The starting design is a 94-residue minibinder that lays its second and third helices against a bacterial peptidyl-tRNA hydrolase. The structures are models, so every effect on binding described here is a prediction rather than a measurement.

Target sequence: MSKLITITRQDLPIGYQIAQCCHSVADFAYYQPELFKYWRENSNYKICLSVKDEQSLIKLHKKLIDKGAQVVAFIEPDLQNQMTAITFYGTPEYQKVTSYLPLAGKQLNHNIL

Starting design: GLIGKIEKLLKKAFKEAEKLLGYVYGGKLEKAEEQYEIVDKLWDEIAAKLKKLYNSINGSIEDEKAYYYNAPQLMEVDDYLDEAKKLIEKMAAN

Here is the predicted structure of the unmutated complex.
């Protein structure tokens, strides 16, 4: 089953994570309207995941692009134009490389950093 | 334990991935195809264990550290798989 997958960053406060996921989904709907409509009318299944930081997100973004996924990234002006979330149509192939990622809504333990 | 198993499997996965690229760049299609499946199965096993580790992470700083140390390495193994897959498909088409 295909899912719309959003990936945000655990180094952001949880409220920011929620907002960045929403921005990224809105951008996906804007830039990929046909794929968004297809998703909405078929599975409508949504999952929000997270990675550690911006470097991790940029690396994952590039990996998905290179695999052929239609990935839309949100670039946050209020955070010095950092990439804060990505959204893509998660076919089973693309789900594989995100299958072990944690859910969004958790913040990094500062003792790990 | 789980962390130790993940670390051992990652070391093995990198070794097998290096062998995979050796077969690919050596033009050994059948060996590359067989080796690809070996690495891919290791990848799947490590991914499942990482997911299990993350599901146990609540309240365990040790488990959280281990997850964030090991999880990026699995993506590096996938880089080997991606490179190999592209070249195997090219060889198989000829």
């Amino acid at each position: 089953m295909s899912k719309l997958i959003t990936i945000t960053r655990q180094d952001l406060p949880i409220g920011y994570q929620i907002a960045q996921c929403c921005h990224s989904v809105a951008d996906f709907a804007y830039y990929q309207p046909e794929l968004f409509k297809y998703w909405r009318e078929n599975s409508n299944y949504k999952i929000c995941l997270s990675v550690k930081d911006e470097q991790s997100l940029i690396k994952l973004h590039k990996k998905l692009i290179d695999k052929g996924a239609q990935v839309v990234a949100f670039i946050e002006p209020d955070l010095q134009n950092q990439m804060t979330a990505i959204t893509f149509y998660g076919t089973p192939e693309y789900q594989k490389v995100t299958s072990y990622l944690p859910l969004a809504g958790k913040q990094l333990n500062h003792n790990i950093l | 334990g789980l962390i130790g198993k993940i670390e051992k499997l990652l070391k093995k996965a990198f070794k097998e991935a290096e062998k995979l690229l050796g077969y690919v760049y050596g033009g050994k299609l059948e060996k590359a195809e067989e080796q690809y499946e070996i690495v891919d199965k290791l990848w799947d096993e490590i991914a499942a264990k990482l997911k299990k580790l993350y599901n146990s992470i609540n309240g365990s700083i040790e488990d959280e550290k281990a997850y964030y140390y090991n999880a990026p390495q699995l993506m590096e193994v996938d880089d080997y798989l991606d490179e190999a897959k592209k070249l195997i498909e090219k060889m198989a088409a000829n």

The binder's W43, A47, L50, K51, A71, L74 and M75 gather around target Y100, while its Y67 hydrogen-bonds to that residue's backbone. Binder D40 and D44 form salt bridges with target K96, and D78, D79 and D82 face the target lysines K63 and K67. At the other end, binder Y54, E64 and Y68 meet the target's Q10, K52 and C-terminal stretch. This design is the initial running best. Below, substitutions are always in the binder.

The first mutant combines E76W, D78W and D82V on helix 3. E76 has no steady contact, whereas D78 and D82 both pair with target K63 and K67. The combination is predicted to impair binding severely, and no reliable pose emerges. Losing the acids opposite those lysines is a plausible cause, though the added tryptophans may also interfere.

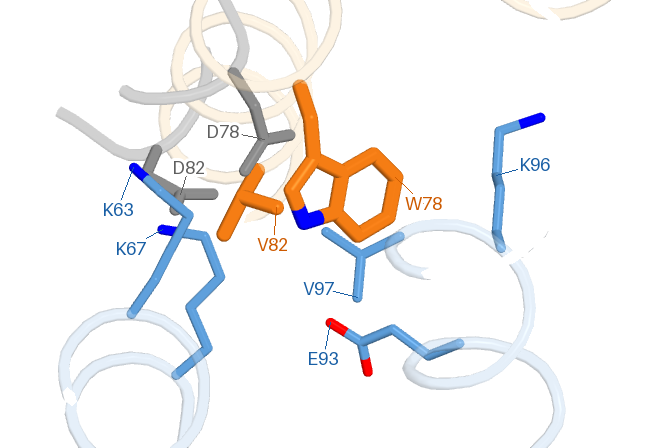
D78W and D82V near target K63, K67 and V97, with old side chains gray, new ones orange and target residues blue. Throughout, dashed lines are the polar contacts of just the one model drawn; a bond that most other predictions lack is treated as absent in the text.

K51Q, L74V and D82N alter two residues lying against target Y100 and the acid that bridges K63 and K67. This mutant is predicted to bind far more weakly, with no dependable placement on the target. Valine has less reach than leucine and asparagine lacks aspartate's charge, so packing and electrostatic attraction may both suffer.

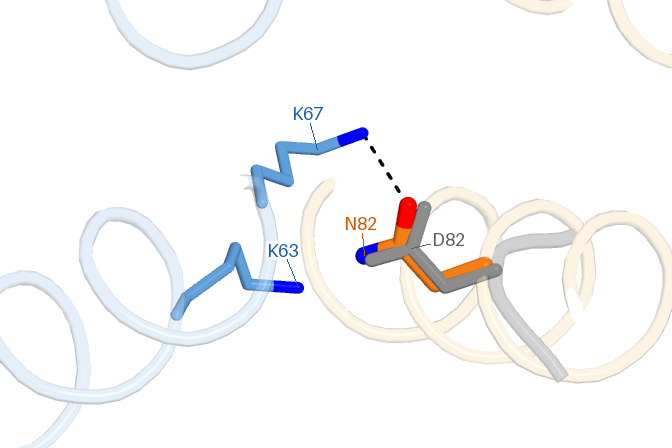
D82N beside target K63 and K67.

Next come K51L, Y54A and I61E. On helix 2, K51 rests on target Y100 and Y54 on P102 and K106, while I61 on helix 3 has no lasting contact. The set is predicted to improve binding and becomes the running best. L51 stays on Y100, A54 keeps only P102, and E61 makes no steady contact. Leucine may suit the aromatic ring better than lysine, and alanine appears large enough beside the proline, but the contributions cannot be separated.

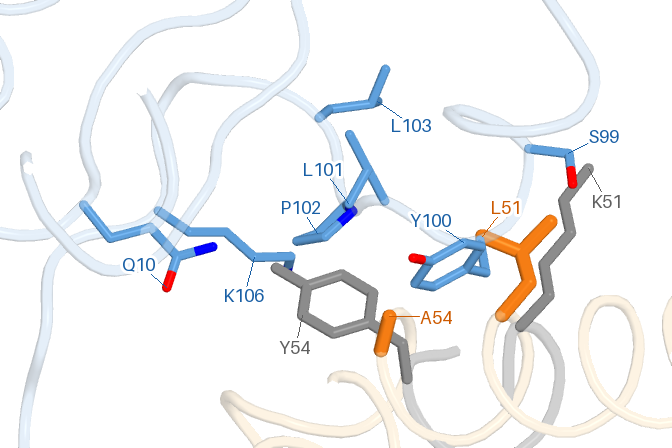
K51L and Y54A with target Y100, P102 and K106.

Y67F, Y68R and D78T change the tyrosine bonded to the backbone of target Y100, the tyrosine that bonds to Q10 and lies against K52 and L108, and an acid paired with K63 and K67. They are predicted to be highly damaging, and the model cannot place the binder with confidence. Phenylalanine has no hydroxyl to offer, arginine brings positive charge near K52, and threonine cannot form a salt bridge. Any of these could matter.

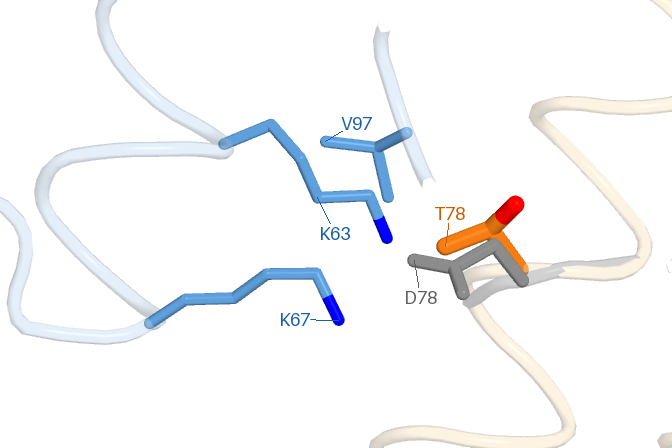
D78T near target K63, K67 and V97, with the mutant overlaid on the earlier pose.

In D40Y, N58T and D82Y, the original D40 pairs with target K96, the loop residue N58 grazes K106, and D82 pairs with K63 and K67. Binding is predicted to be much weaker, and the pose is unresolved. Replacing acids with bulky neutral rings probably costs attraction at both lysine patches.

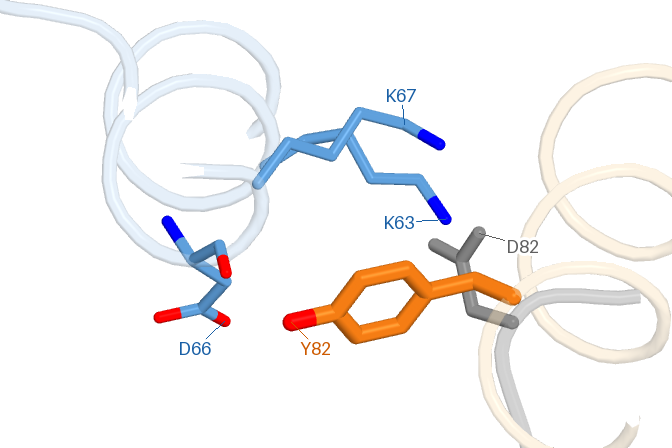
D82Y near target K63, D66 and K67, with the mutant overlaid on the earlier pose.

The next mutant carries W43F, D82P and K85Y. W43 covers target K96, V97 and Y100, D82 holds its salt bridges, and K85 only brushes E93. It is predicted to bind more weakly. F43 retains just K96, P82 hardly reaches K67, and Y85 finds no stable partner. Proline removes a charge and tends to disturb a helix, making it a likely contributor.

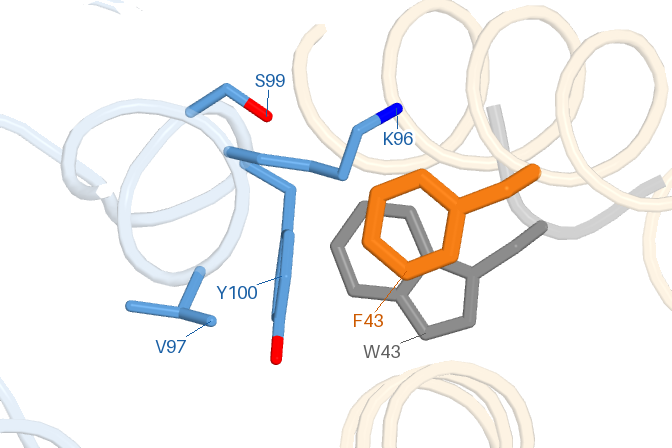
W43F with target K96, V97 and Y100.

E64L, Y68I and D82Y all fall on helix 3, where E64 lies against target I112, Y68 meets Q10, K52 and L108, and D82 engages K63 and K67. Together they are predicted to impair binding greatly, leaving no trustworthy pose. Isoleucine cannot reproduce the hydrogen bond to Q10, and the binder again loses negative charge opposite a basic surface.

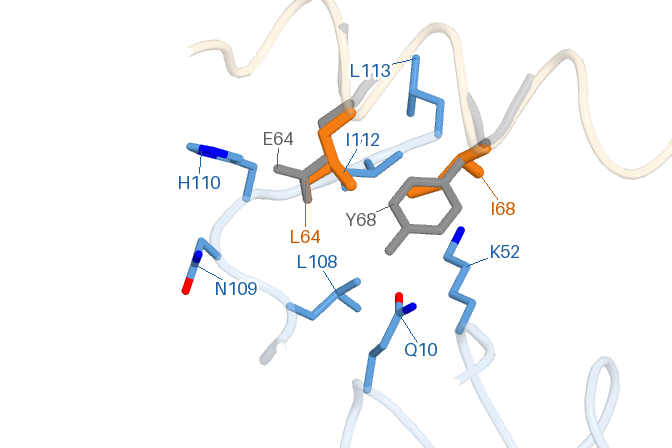
Y68I and E64L near target Q10, K52, L108 and I112, with the mutant overlaid on the earlier pose.

W43F returns alongside N70L and M75F. W43 still spans target K96, V97 and Y100, N70 has no steady contact, and M75 now touches only K63. This combination is predicted to be advantageous and becomes the running best. F43 keeps K96 and L70 stays clear of the target, but F75 reaches K59, L60, K63 and V97, and binder K85 gains a salt bridge to E93. The ring at 75 plausibly fills a patch formed by hydrophobic side chains and lysine stems. Having appeared in both a weaker and a stronger prediction, W43F has no clear effect of its own.

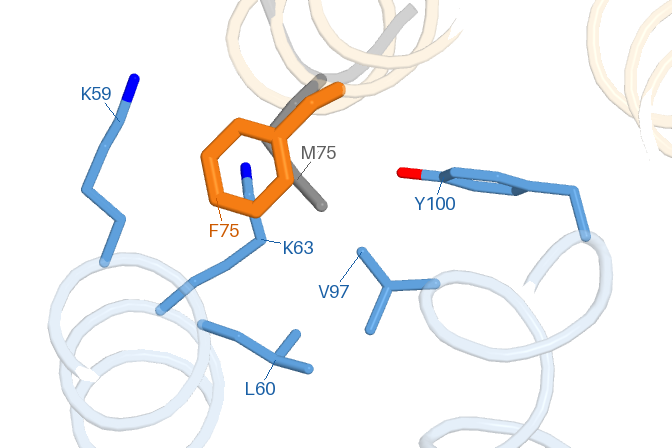
M75F among target K59, L60, K63 and V97.

N55D, E64L and D79Q replace residues that respectively skim target K106, rest on I112 and pair with K63. The mutant is predicted to bind much more weakly and has no convincing pose. The lost charge at 79 may matter. E64L also recurs here, suggesting that a hydrophobic neighbor is not reason enough to make this position nonpolar.

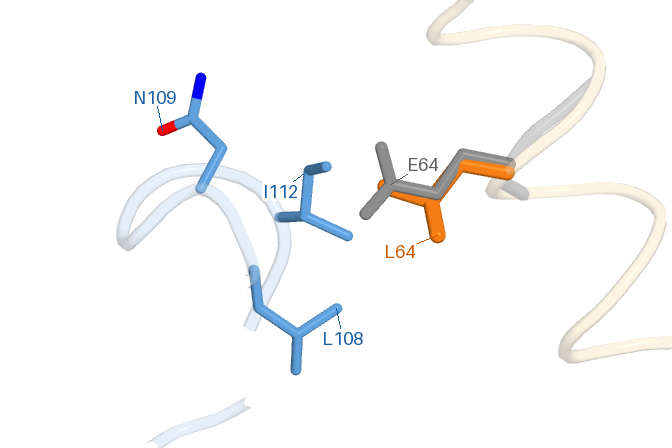
E64L near target L108, N109 and I112, with the mutant overlaid on the earlier pose.

With D44N, S60N and N94Q, only D44 starts with a steady contact, its salt bridge to target K96. The other two sit in loops. This mutant is predicted to bind more tightly and takes over as the running best. N44 only grazes K96, and N60 and Q94 have no lasting contacts, but binder I57 now lies against P102 and K106 and hydrogen-bonds to K106 through its backbone. The nearby S60N might help settle that loop, though the substituted residues' own contacts do not explain the gain.

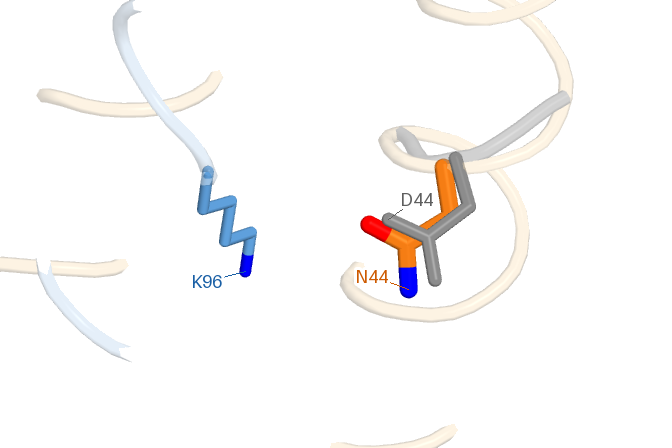
D44N beside target K96.

N44D, E61F and K65L follow. N44 is in light contact with target K96, E61 by now rests on I112, and K65 just reaches the same isoleucine. The substitutions are predicted to be very damaging. The binder shifts, and none of the new side chains holds a steady contact, so restoring aspartate does not restore its salt bridge. Extra hydrophobic surface at the start of helix 3 may favor a different placement.

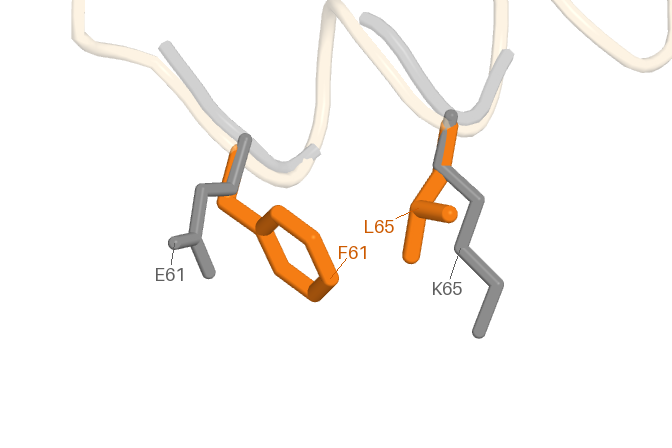
E61F and K65L, with the old binder overlaid on the new pose and no target residue close enough to draw.

F43E, A54V and E64N change the residues lying against target K96, P102 and I112, respectively. They are predicted to impair binding sharply, and no credible pose remains. Glutamate could in principle pair with K96 but gives up aromatic packing. Branched valine may fit poorly beside the proline, and asparagine is shorter than the glutamate it replaces.

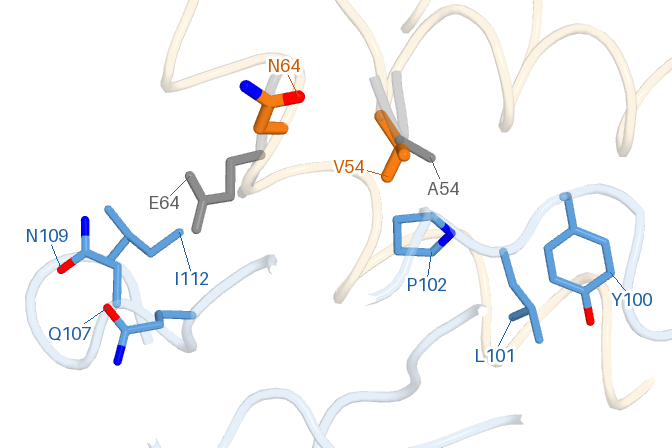
A54V and E64N near target P102, Q107 and I112, with the mutant overlaid on the earlier pose.

L50I, A54G and D78I act on contacts with target Y100, P102 and the K63 and K67 pair, in that order. The result is predicted to bind far more weakly. I50 keeps Y100, G54 only skims P102 and K106, and I78 trades its salt bridges for packing on K96 and V97. Elsewhere, binder F43 gains Y100, L81 gains K96 and N55 gains a backbone bond to K106, while A47 loses Y100, I57 loses P102 and N58 loses K106. The new contacts apparently do not repay the lost charge pairing and loop packing.

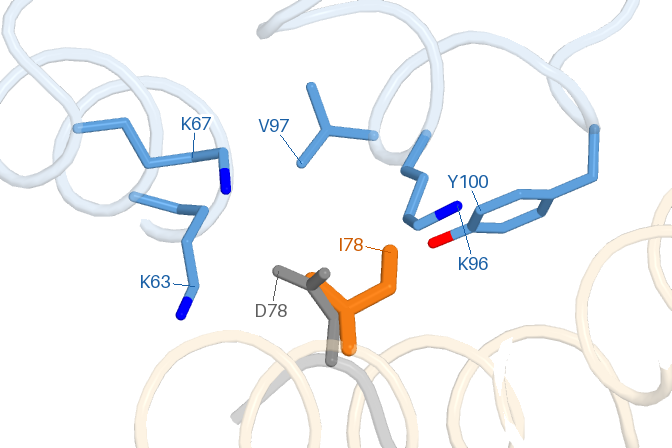
D78I among target K63, K67, K96 and V97.

In L50E, D79E and K85R, the original leucine lies on target Y100, the aspartate pairs with K63 and the lysine pairs with E93. The set is predicted to be severely damaging. The pose moves, and all three positions lose steady contact. Since two substitutions preserve charge, placing glutamate in the hydrophobic cluster around Y100 is the likeliest cause.

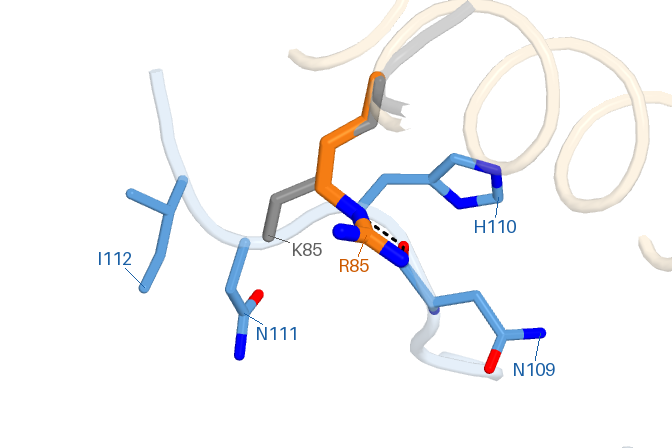
K85R near target N109, H110, N111 and I112, with the old binder overlaid on the new pose.

F43Y, F75M and K90E involve the ring on target K96, the ring spanning K59, L60, K63 and V97, and a lysine without a steady partner. This mutant is predicted to bind much more weakly. Y43 keeps K96 and adds a hydrogen bond to its backbone, E90 remains unengaged, and M75 retains only K59. Binder I57 also loses its backbone bond to K106. The shrunken footprint at 75 supports a role for phenylalanine there, without isolating it.

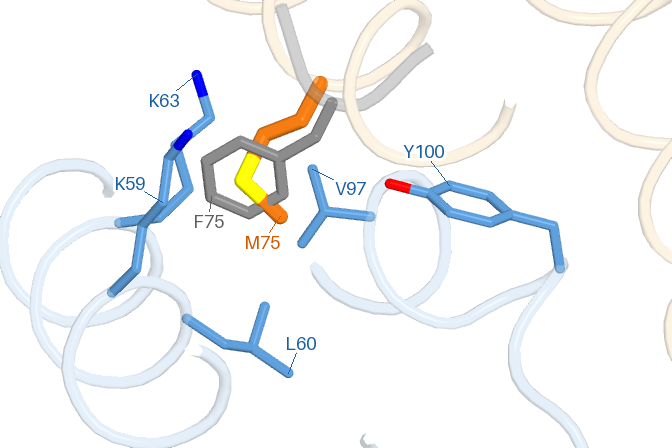
F75M with target K59, L60, K63 and V97.

A54G, D82N and K85R revisit the contact with target P102, the bridges to K63 and K67, and the bridge to E93. They are predicted to impair binding substantially. G54 only brushes P102 and K106, N82 keeps K67 through a hydrogen bond and packing, and R85 lets go of E93. Binder N44 gains a hydrogen bond to K96 and F75 a backbone bond to K63, but I57 loses P102 and its bond to K106, and N58 loses K106. Both glycine mutants loosen this loop, suggesting that alanine's methyl group or helical preference helps position it.

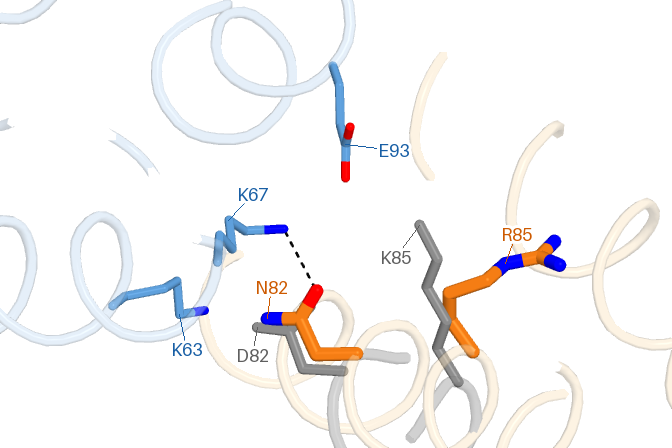
D82N and K85R with target K63, K67 and E93.

L51A, N55F and E61D replace a leucine on target Y100, an asparagine grazing K106 and a glutamate on I112. The mutant is predicted to bind more weakly. A51 scarcely reaches S99 and Y100, F55 still only grazes K106, and D61 no longer holds I112. Shortening the side chains at 51 and 61 probably removes packing that the added ring does not replace.

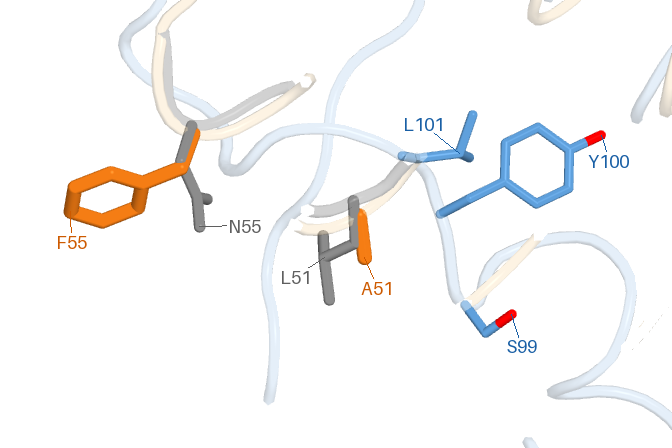
L51A and N55F near target S99, Y100 and L101.

The best design overall is the one produced by D44N, S60N and N94Q, which also inherits K51L, Y54A, I61E, W43F, N70L and M75F. It is predicted to bind far more tightly than the start, and its interface is modeled with confidence.

Final design: GLIGKIEKLLKKAFKEAEKLLGYVYGGKLEKAEEQYEIVDKLFNEIAAKLLKLANSINGNEEDEKAYYYLAPQLFEVDDYLDEAKKLIEKMAAQ

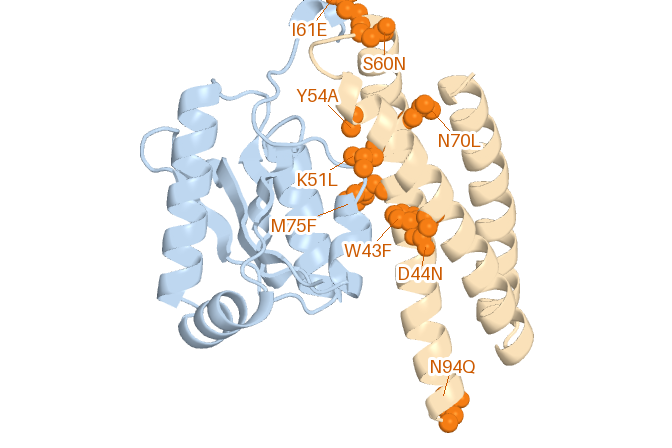
The final complex, with the target pale blue, the binder pale orange and side chains that differ from the start as orange spheres.

Because substitutions always came in groups, the preferences at single positions are inferences. The predictions favor a nonpolar cradle for target Y100, built from binder A47, L50, L51, A71 and L74, with Y67 bonding to the target backbone. They favor phenylalanine at 75 against target K59, L60, K63 and V97, and an aromatic residue at 43 against K96. Alanine at 54 suits target P102, next to a loop whose I57 and N58 hold K106 and Q107. Binder Y68 supplies both packing and a hydrogen bond at Q10, and glutamates at 61 and 64 reach I112.

Around this core, the predictions favor complementary charge: binder D78, D79 and D82 opposite target K63 and K67, D40 opposite K96, and K85 opposite E93. The salt bridge from position 44 appears dispensable. They disfavor neutralizing the helix 3 aspartates, putting an acid at 50, shrinking 51 or 75, using glycine or valine at 54, replacing Y67 or Y68, and making the start of helix 3 more hydrophobic.